The target is a bacterial OmpA family protein, or possibly one domain of it.

Target sequence: MELGLAGAKLTSSEIYTQLKASGHVSIYGIYFDFDKADIKPESEPTLREIAKFLKENPHIKLYVVGHTDNVGKLEYNMELSRRRAEAVVRELTEKYGISKDRLRAFGVGPLAPVSSNSTEEGRAKNRRVELVEQ

Starting nanobody, numbered sequentially along the chain: QVKLEESGGGLVQAGGSLRLSCAASGRTDLILAVGWFRQTPGKERELVAAIIFIGDRPHYADSVKGRFTISRDNAKSTVYLQMNSLKPEDTAVYYCAANDKRTSTLYWGPGTQVTVSS

This is the structural model for those sequences.
Amino acid sequence: MELGLAGAKLTSSEIYTQLKASGHVSIYGIYFDFDKADIKPESEPTLREIAKFLKENPHIKLYVVGHTDNVGKLEYNMELSRRRAEAVVRELTEKYGISKDRLRAFGVGPLAPVSSNSTEEGRAKNRRVELVEQ
Amino acid sequence: QVKLEESGGGLVQAGGSLRLSCAASGRTDLILAVGWFRQTPGKERELVAAIIFIGDRPHYADSVKGRFTISRDNAKSTVYLQMNSLKPEDTAVYYCAANDKRTSTLYWGPGTQVTVSS
Repeated sequence: MELGLAGAKLTSSEIYTQLKASGHVSIYGIYFDFDKADIKPESEPTLREIAKFLKENPHIKLYVVGHTDNVGKLEYNMELSRRRAEAVVRELTEKYGISKDRLRAFGVGPLAPVSSNSTEEGRAKNRRVELVEQ
Repeated sequence: QVKLEESGGGLVQAGGSLRLSCAASGRTDLILAVGWFRQTPGKERELVAAIIFIGDRPHYADSVKGRFTISRDNAKSTVYLQMNSLKPEDTAVYYCAANDKRTSTLYWGPGTQVTVSS
């Protein structure tokens, strides 16, 4: 347990635990280029763990919610976050075989910060994809 | 298709309280989040507080955390901003905005003035 914490990737078991404890989990291992919604190949290990979780828990349905920091125009970040969440849903359904009816994408831009946007460390924590149990 | 109307603004002395309301009408089933923003002359609008309807999770700007509370009344399609311990620096026009969960379009209310006298 403790030895697996340092720099460890999120696992399907950890996703389950966090969803049951709080109803949501922040995902940081899905990567996009600046201003892009195309998922970078480096995201594959994280997407695989999400898909594994969904396959192991067939009754669970998720919202996939995109988040940004507060840099840039509000309306642009609302759209970018939605498009990024949609890309994640498409990847999970098209490449990992998850049924479409189990996933719904939304974007909330910078409206739901989990850390202060006044520091780069906080902004990095706000730039995330979030899984929320339906 | 979503219309928003703010109310509850006005003049209040420092240390006082106001409660703002953001009443939504029309396709309120499309709203995923409501945010309160404020704007002073010469500055851009800044996020003050927001509530995400999935789980009714509130979020606050650092400058208002601990003093302001955002909440939702689903039956009335209304979001409230309770503003306590008001400071002259809180003086601004307050706007509510709601997103359309399908398009990410933001709908804005016309704004309500809050003035905090010293």

All structures and outcomes here come from computational prediction, not measurement, and real binding may differ.

The first mutant is H59→I, in the binder's CDR2. The histidine rests against A112 and P113 in a target loop and hydrogen bonds to the backbone of P113. The predicted verdict is a large loss, and the starting design remains the incumbent. The model can no longer place the nanobody with confidence, so there are no new contacts to read. Isoleucine's side chain cannot form a hydrogen bond, which may be what this loop requires.

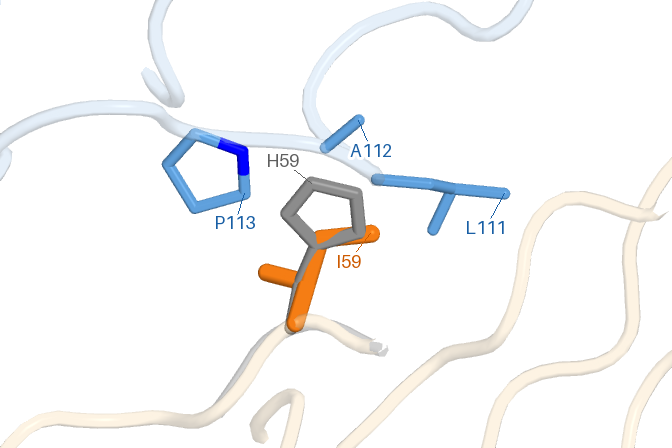
H59→I beside target L111, A112 and P113, with the old side chain in gray, the new one in orange and target residues in blue. Only one of the repeated predictions is pictured each time, with dashes for its possible hydrogen bonds; the text follows the consensus of the predictions, so the two can differ.

R102→D reverses a charge in CDR3, where the arginine only grazes the target's R82. The binder's predicted hold tightens, and this mutant becomes the incumbent. The aspartate forms a salt bridge with target R104, and the binder's N99 picks up a hydrogen bond to the backbone of target G107. With two target arginines nearby, the benefit could come from the new bridge, from removing a positive charge, or from both.

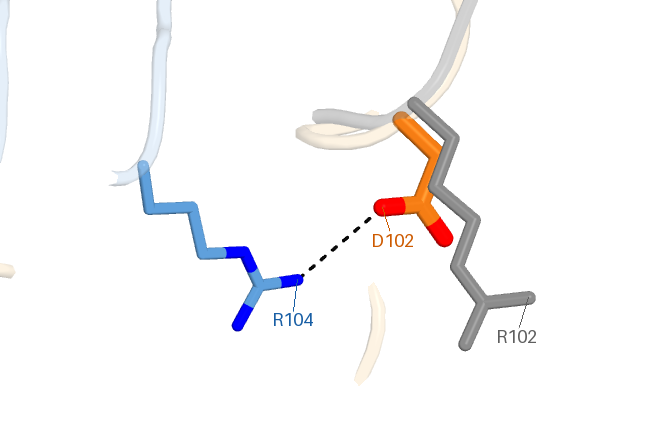
R102→D with target R104.

T105→A trims a CDR3 threonine that has no lasting contact with the target. The variant's predicted binding parallels the incumbent's, and the substitution is not kept. Alanine makes no steady contact either, so the threonine's hydroxyl and methyl groups seem to matter little here.

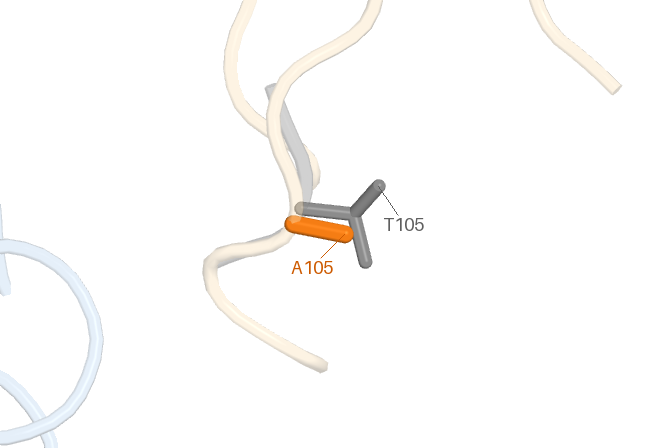
T105→A, with no target residue near enough to draw.

G55→D adds a side chain in CDR2, at a glycine with no steady target contact. It scores as a predicted gain and joins D102 in the incumbent. The aspartate packs against V132 on a target strand. Elsewhere, the binder's D62 settles against target S116, and its K101 no longer sits close to the like charge of target R104. Valine offers an acid no charged partner, so the gain may reflect extra packing or a small shift in the loops.

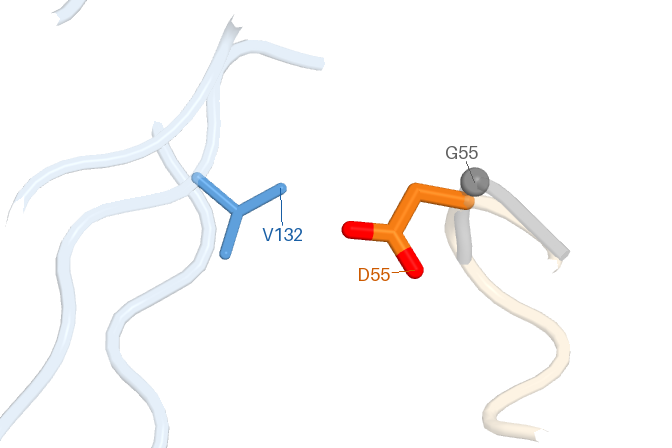
G55→D with target V132.

R57→Y + T103→H + S104→V changes CDR2 and CDR3 together. The binder's R57 lies against target H24 and forms a salt bridge with E130. Its T103 brushes target E79 and R82, while its S104 packs against M78 and hydrogen bonds to R82. The predicted hold loosens sharply, and the incumbent stays. No reliable pose emerges. Tyrosine cannot replace the salt bridge, and the other two side chains might crowd the target's helix, but their effects cannot be separated.

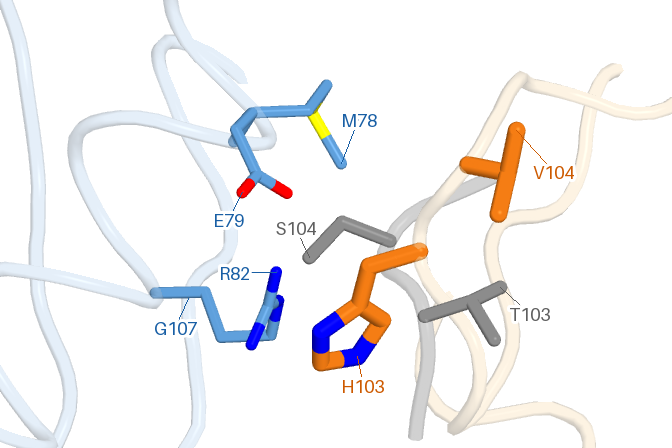
S104→V and T103→H, laid onto the incumbent's pose, with target M78, E79, R82 and G107.

S104→R takes that same serine, which touches target M78 and R82, and makes it long and positive. The variant is predicted to underperform the incumbent and is dropped. Arginine reaches target E79 and forms a salt bridge, but it gives up the serine's contacts and brings its charge close to R82. The binder's L47 also loses touch with target P113. The new bridge apparently fails to pay for the repulsion and lost packing.

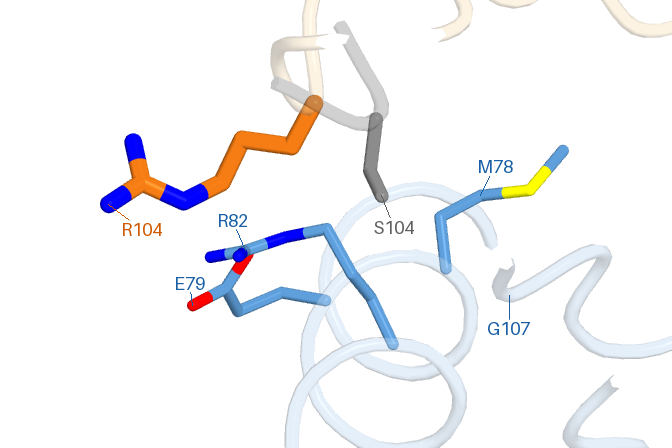
S104→R with target M78, E79, R82 and G107.

Next is L32→I + I52→T + H59→K. In CDR1, L32 packs against target F106 and V108. In CDR2, I52 packs against target V108 and A112, and H59 touches A112 and bonds to the P113 backbone. The computed verdict is a large loss, so none is kept. Lysine preserves the backbone hydrogen bond, but I32 reaches only F106 and T52 hardly meets A112, leaving V108 without either partner. The binder's I54 also shifts from target F106 toward V65. Weaker hydrophobic packing is a plausible cause, though no single substitution can be blamed.

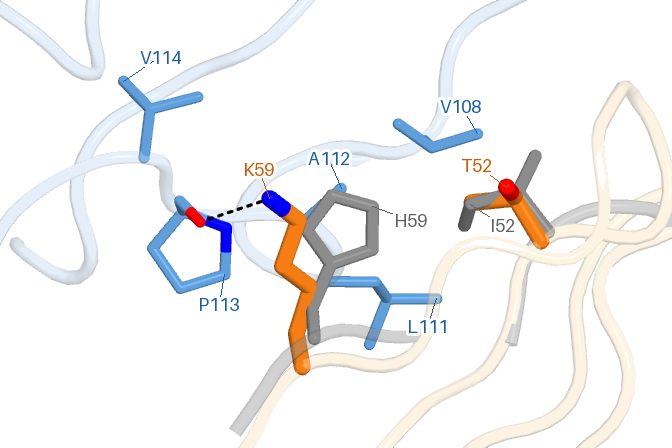
H59→K and I52→T with target V108, L111, A112, P113 and V114.

S104→A removes the hydroxyl from the binder serine that sits on target M78 and hydrogen bonds to R82. The predicted hold is essentially unchanged, and the incumbent keeps its serine. Alanine packs against both M78 and R82. The hydrogen bond looks dispensable as long as a small side chain fits against the helix.

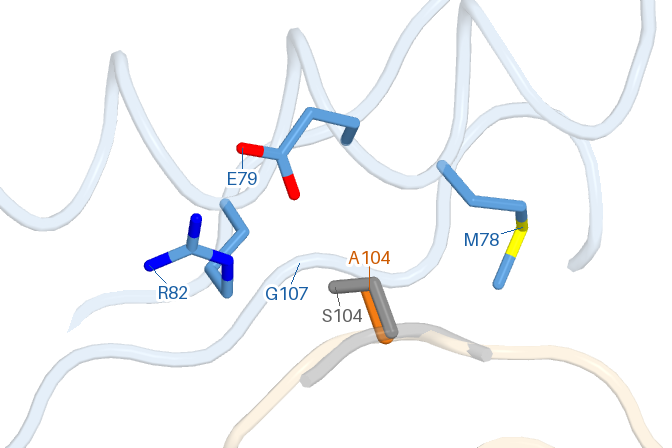
S104→A with target M78, E79, R82 and G107.

S104→K puts a flexible amine in place of the serine's contacts with target M78 and R82. Predicted binding falls below the incumbent's, and the lysine is discarded. Like arginine, it leaves M78 for E79 and sits near the positive R82, this time without a salt bridge. The binder's H59 also loses its bond to the target backbone. Both results suggest that a long, positive side chain suits this spot poorly.

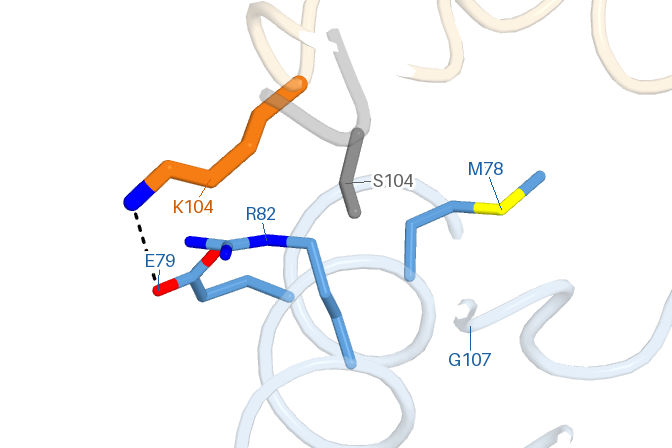
S104→K with target M78, E79, R82 and G107.

L32→P + I54→V + L106→F alters a hydrophobic residue in each CDR. The binder's L32 touches target F106 and V108, its I54 touches Y63, F106 and V132, and its L106 lies along the helix at L74, E75 and M78. This scores as a large predicted loss, and the incumbent stands. Valine keeps all of the isoleucine's partners, but proline loses V108 and phenylalanine loses E75. The binder's H59 and D62 also lose their hydrogen bonds to the target loop. The whole binder seems to sit differently, and any of the substitutions could contribute.

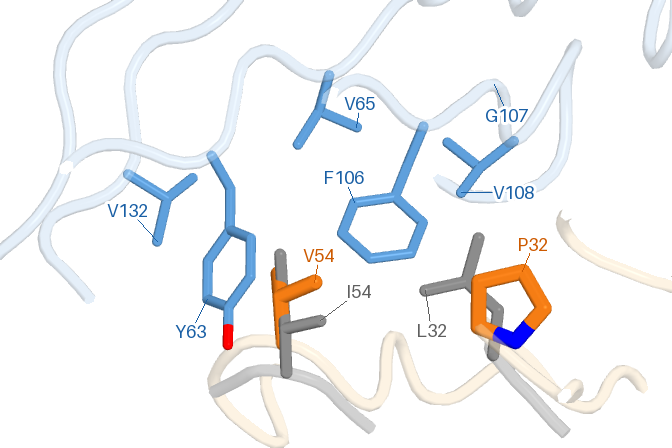
I54→V and L32→P with target Y63, V65, F106, G107, V108 and V132.

D100→N neutralizes a CDR3 aspartate that makes no steady contact with the target. The modelled hold stays about the same, and the change is not adopted. Asparagine finds no partner either, so this charge appears to count for little.

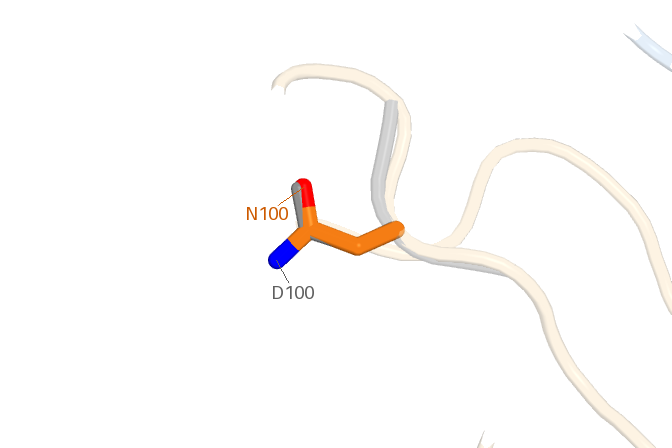
D100→N, with no target residue close enough to show.

L106→R puts a charge on the CDR3 position that covers target L74, E75 and M78. The variant's predicted binding falls far short of the incumbent's, and leucine stays. Arginine keeps only the L74 contact and makes no salt bridge with E75. Across the interface, the binder's L47, H59 and D62 each lose an interaction with the target loop. The surface formed by L74 and M78 probably needs a nonpolar partner, and disturbing it may unsettle the whole pose.

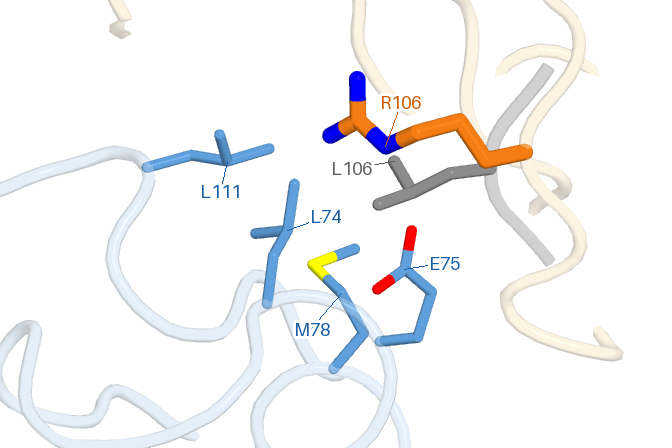
L106→R with target L74, E75, M78 and L111.

P58→A + N99→A + S104→A introduces three alanines. P58, in CDR2, has no steady target contact. In CDR3, N99 packs against target M78 and bonds to the G107 backbone, while S104 touches M78 and bonds to R82. The predicted verdict is a gain, and all three enter the incumbent. A58 still makes no steady contact, A99 only skims target M78 and L111, and A104 packs against M78 and R82. The backbone of the binder's T103 now hydrogen bonds to R82, so smaller side chains may let CDR3 settle against the helix. Since S104→A was neutral alone, the gain presumably needs at least one of the other two.

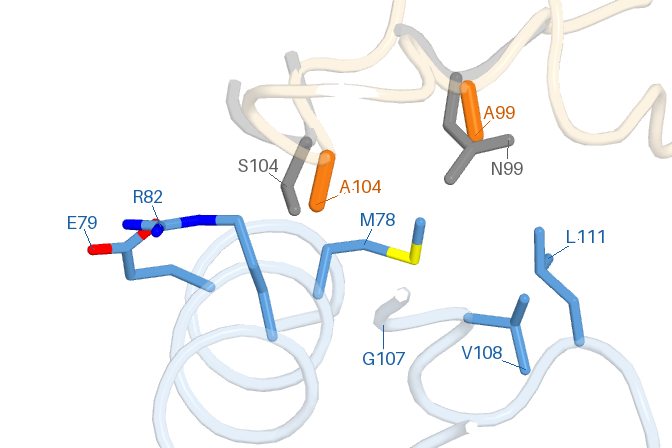
S104→A and N99→A with target M78, E79, R82, G107, V108 and L111.

D102→M replaces the binder aspartate that forms a salt bridge with target R104. The predicted hold is about the same, and aspartate is retained. Methionine makes only glancing contact with target R82 and R104. Because the bridge can go at no clear cost, the earlier gain from R102→D probably owed more to removing arginine from a positive neighborhood.

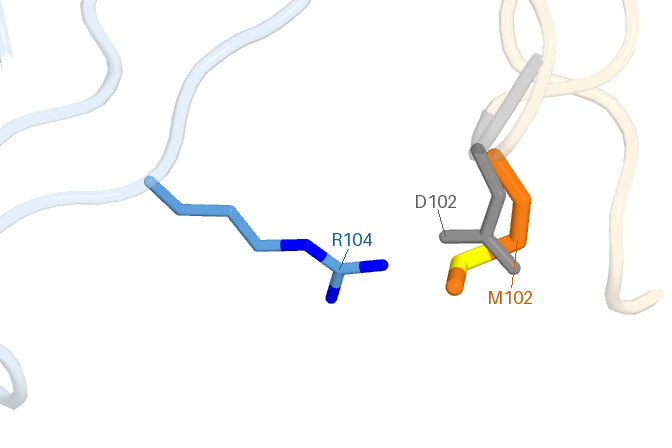
D102→M with target R104.

T105→A returns on the current incumbent, where the threonine still has no steady target contact. Predicted binding again matches the incumbent's, and threonine stays. The alanine remains unengaged, so the neighboring substitutions do not seem to have given this position a role.

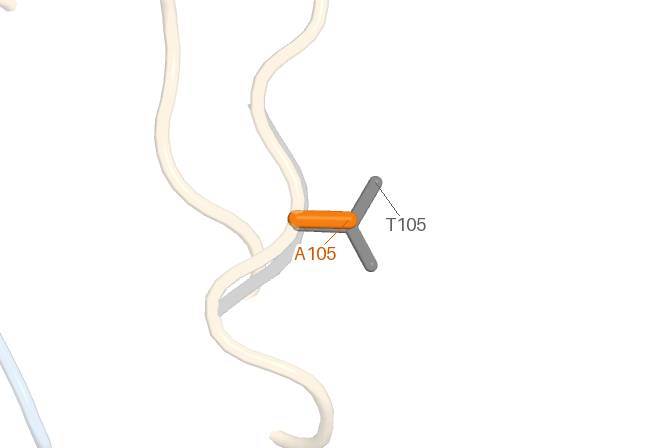
T105→A on the updated incumbent, with no target residue within drawing range.

L32→Y + I54→V + L106→T revisits the hydrophobic trio. The binder's L32 sits on target F106 and V108, its I54 on Y63, F106 and V132, and its L106 on L74 and M78. The computed verdict is a large loss, and the set is rejected. Tyrosine keeps the leucine's partners and adds a hydrogen bond to the target's G107 backbone. However, valine loses V132, and threonine barely reaches the helix. The polar links made by the binder's H59, D102 and T103 disappear too, although its W108 gains a bond to target E75. Poorer coverage of the helix would fit the L106→R result, but this mutant does not isolate it.

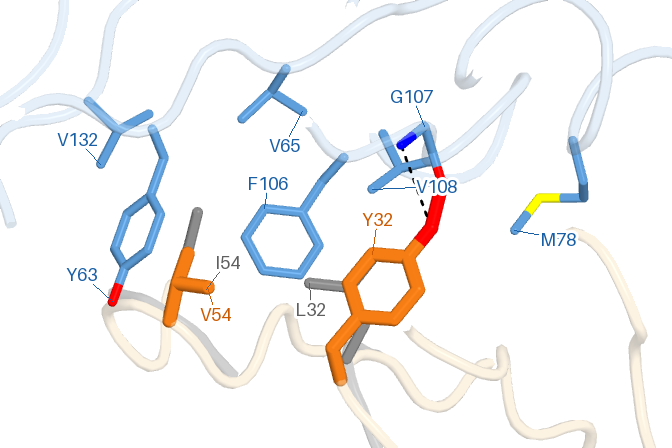
L32→Y and I54→V with target Y63, V65, M78, F106, G107, V108 and V132.

K101→L changes a CDR3 lysine that packs against target F106. The predicted hold is effectively unchanged, so lysine remains. Leucine packs against the same ring, suggesting that the contact depends on hydrocarbon, which both side chains supply, more than on charge.

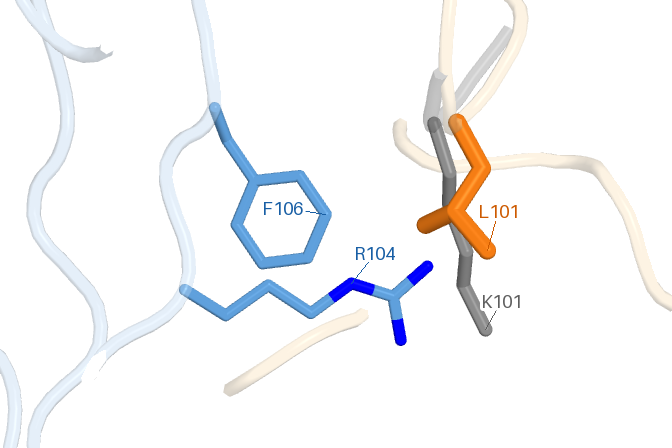
K101→L with target R104 and F106.

The best design overall carries G55→D + P58→A + N99→A + R102→D + S104→A. It is predicted to bind far better than the starting nanobody, with a confidently modelled interface.

Final sequence: QVKLEESGGGLVQAGGSLRLSCAASGRTDLILAVGWFRQTPGKERELVAAIIFIDDRAHYADSVKGRFTISRDNAKSTVYLQMNSLKPEDTAVYYCAAADKDTATLYWGPGTQVTVSS

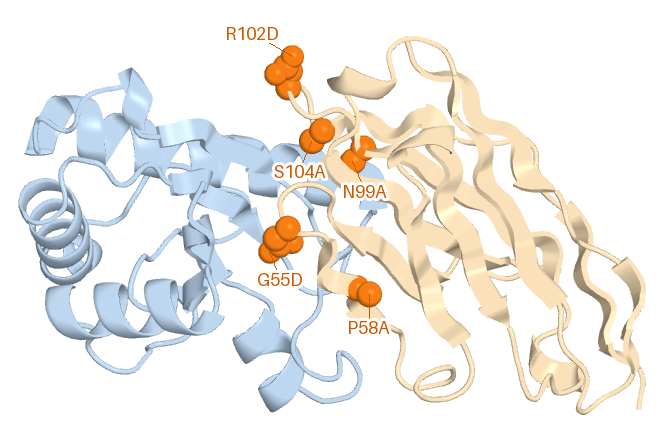
The final complex, with the target in pale blue, the binder in pale orange and side chains that differ from the start as orange spheres.

For this target, the predictions favor broad hydrophobic coverage. On the helix, the binder's L106 covers L74 and M78, with framework F37 and W108 also on L74. Arginine at binder position 106 is strongly disfavored. The binder's L32, I52 and I54 cover the target's strands and adjoining loop around Y63, F106, V108, A112 and V132, and every combination that altered them fared much worse. Framework F37 and L47, along with A50, pack against target L111, though none of these was varied.

Among the polar contacts, the predictions favor histidine at binder position 59, bonding to the target's P113 backbone, over isoleucine. Aspartate is preferred to glycine at 55, beside target V132. The final design also keeps R57 paired with target E130 and D62 bonded to target S116, although neither was tested alone.

Near the target's R82 and R104, the predictions favor avoiding positive side chains at binder positions 102 and 104. Position 102 accepts aspartate or methionine, and 104 does best with a small residue such as serine or alanine. Alanines at 58 and 99 are supported only as part of a set, while positions 100, 101 and 105 tolerate the substitutions tried.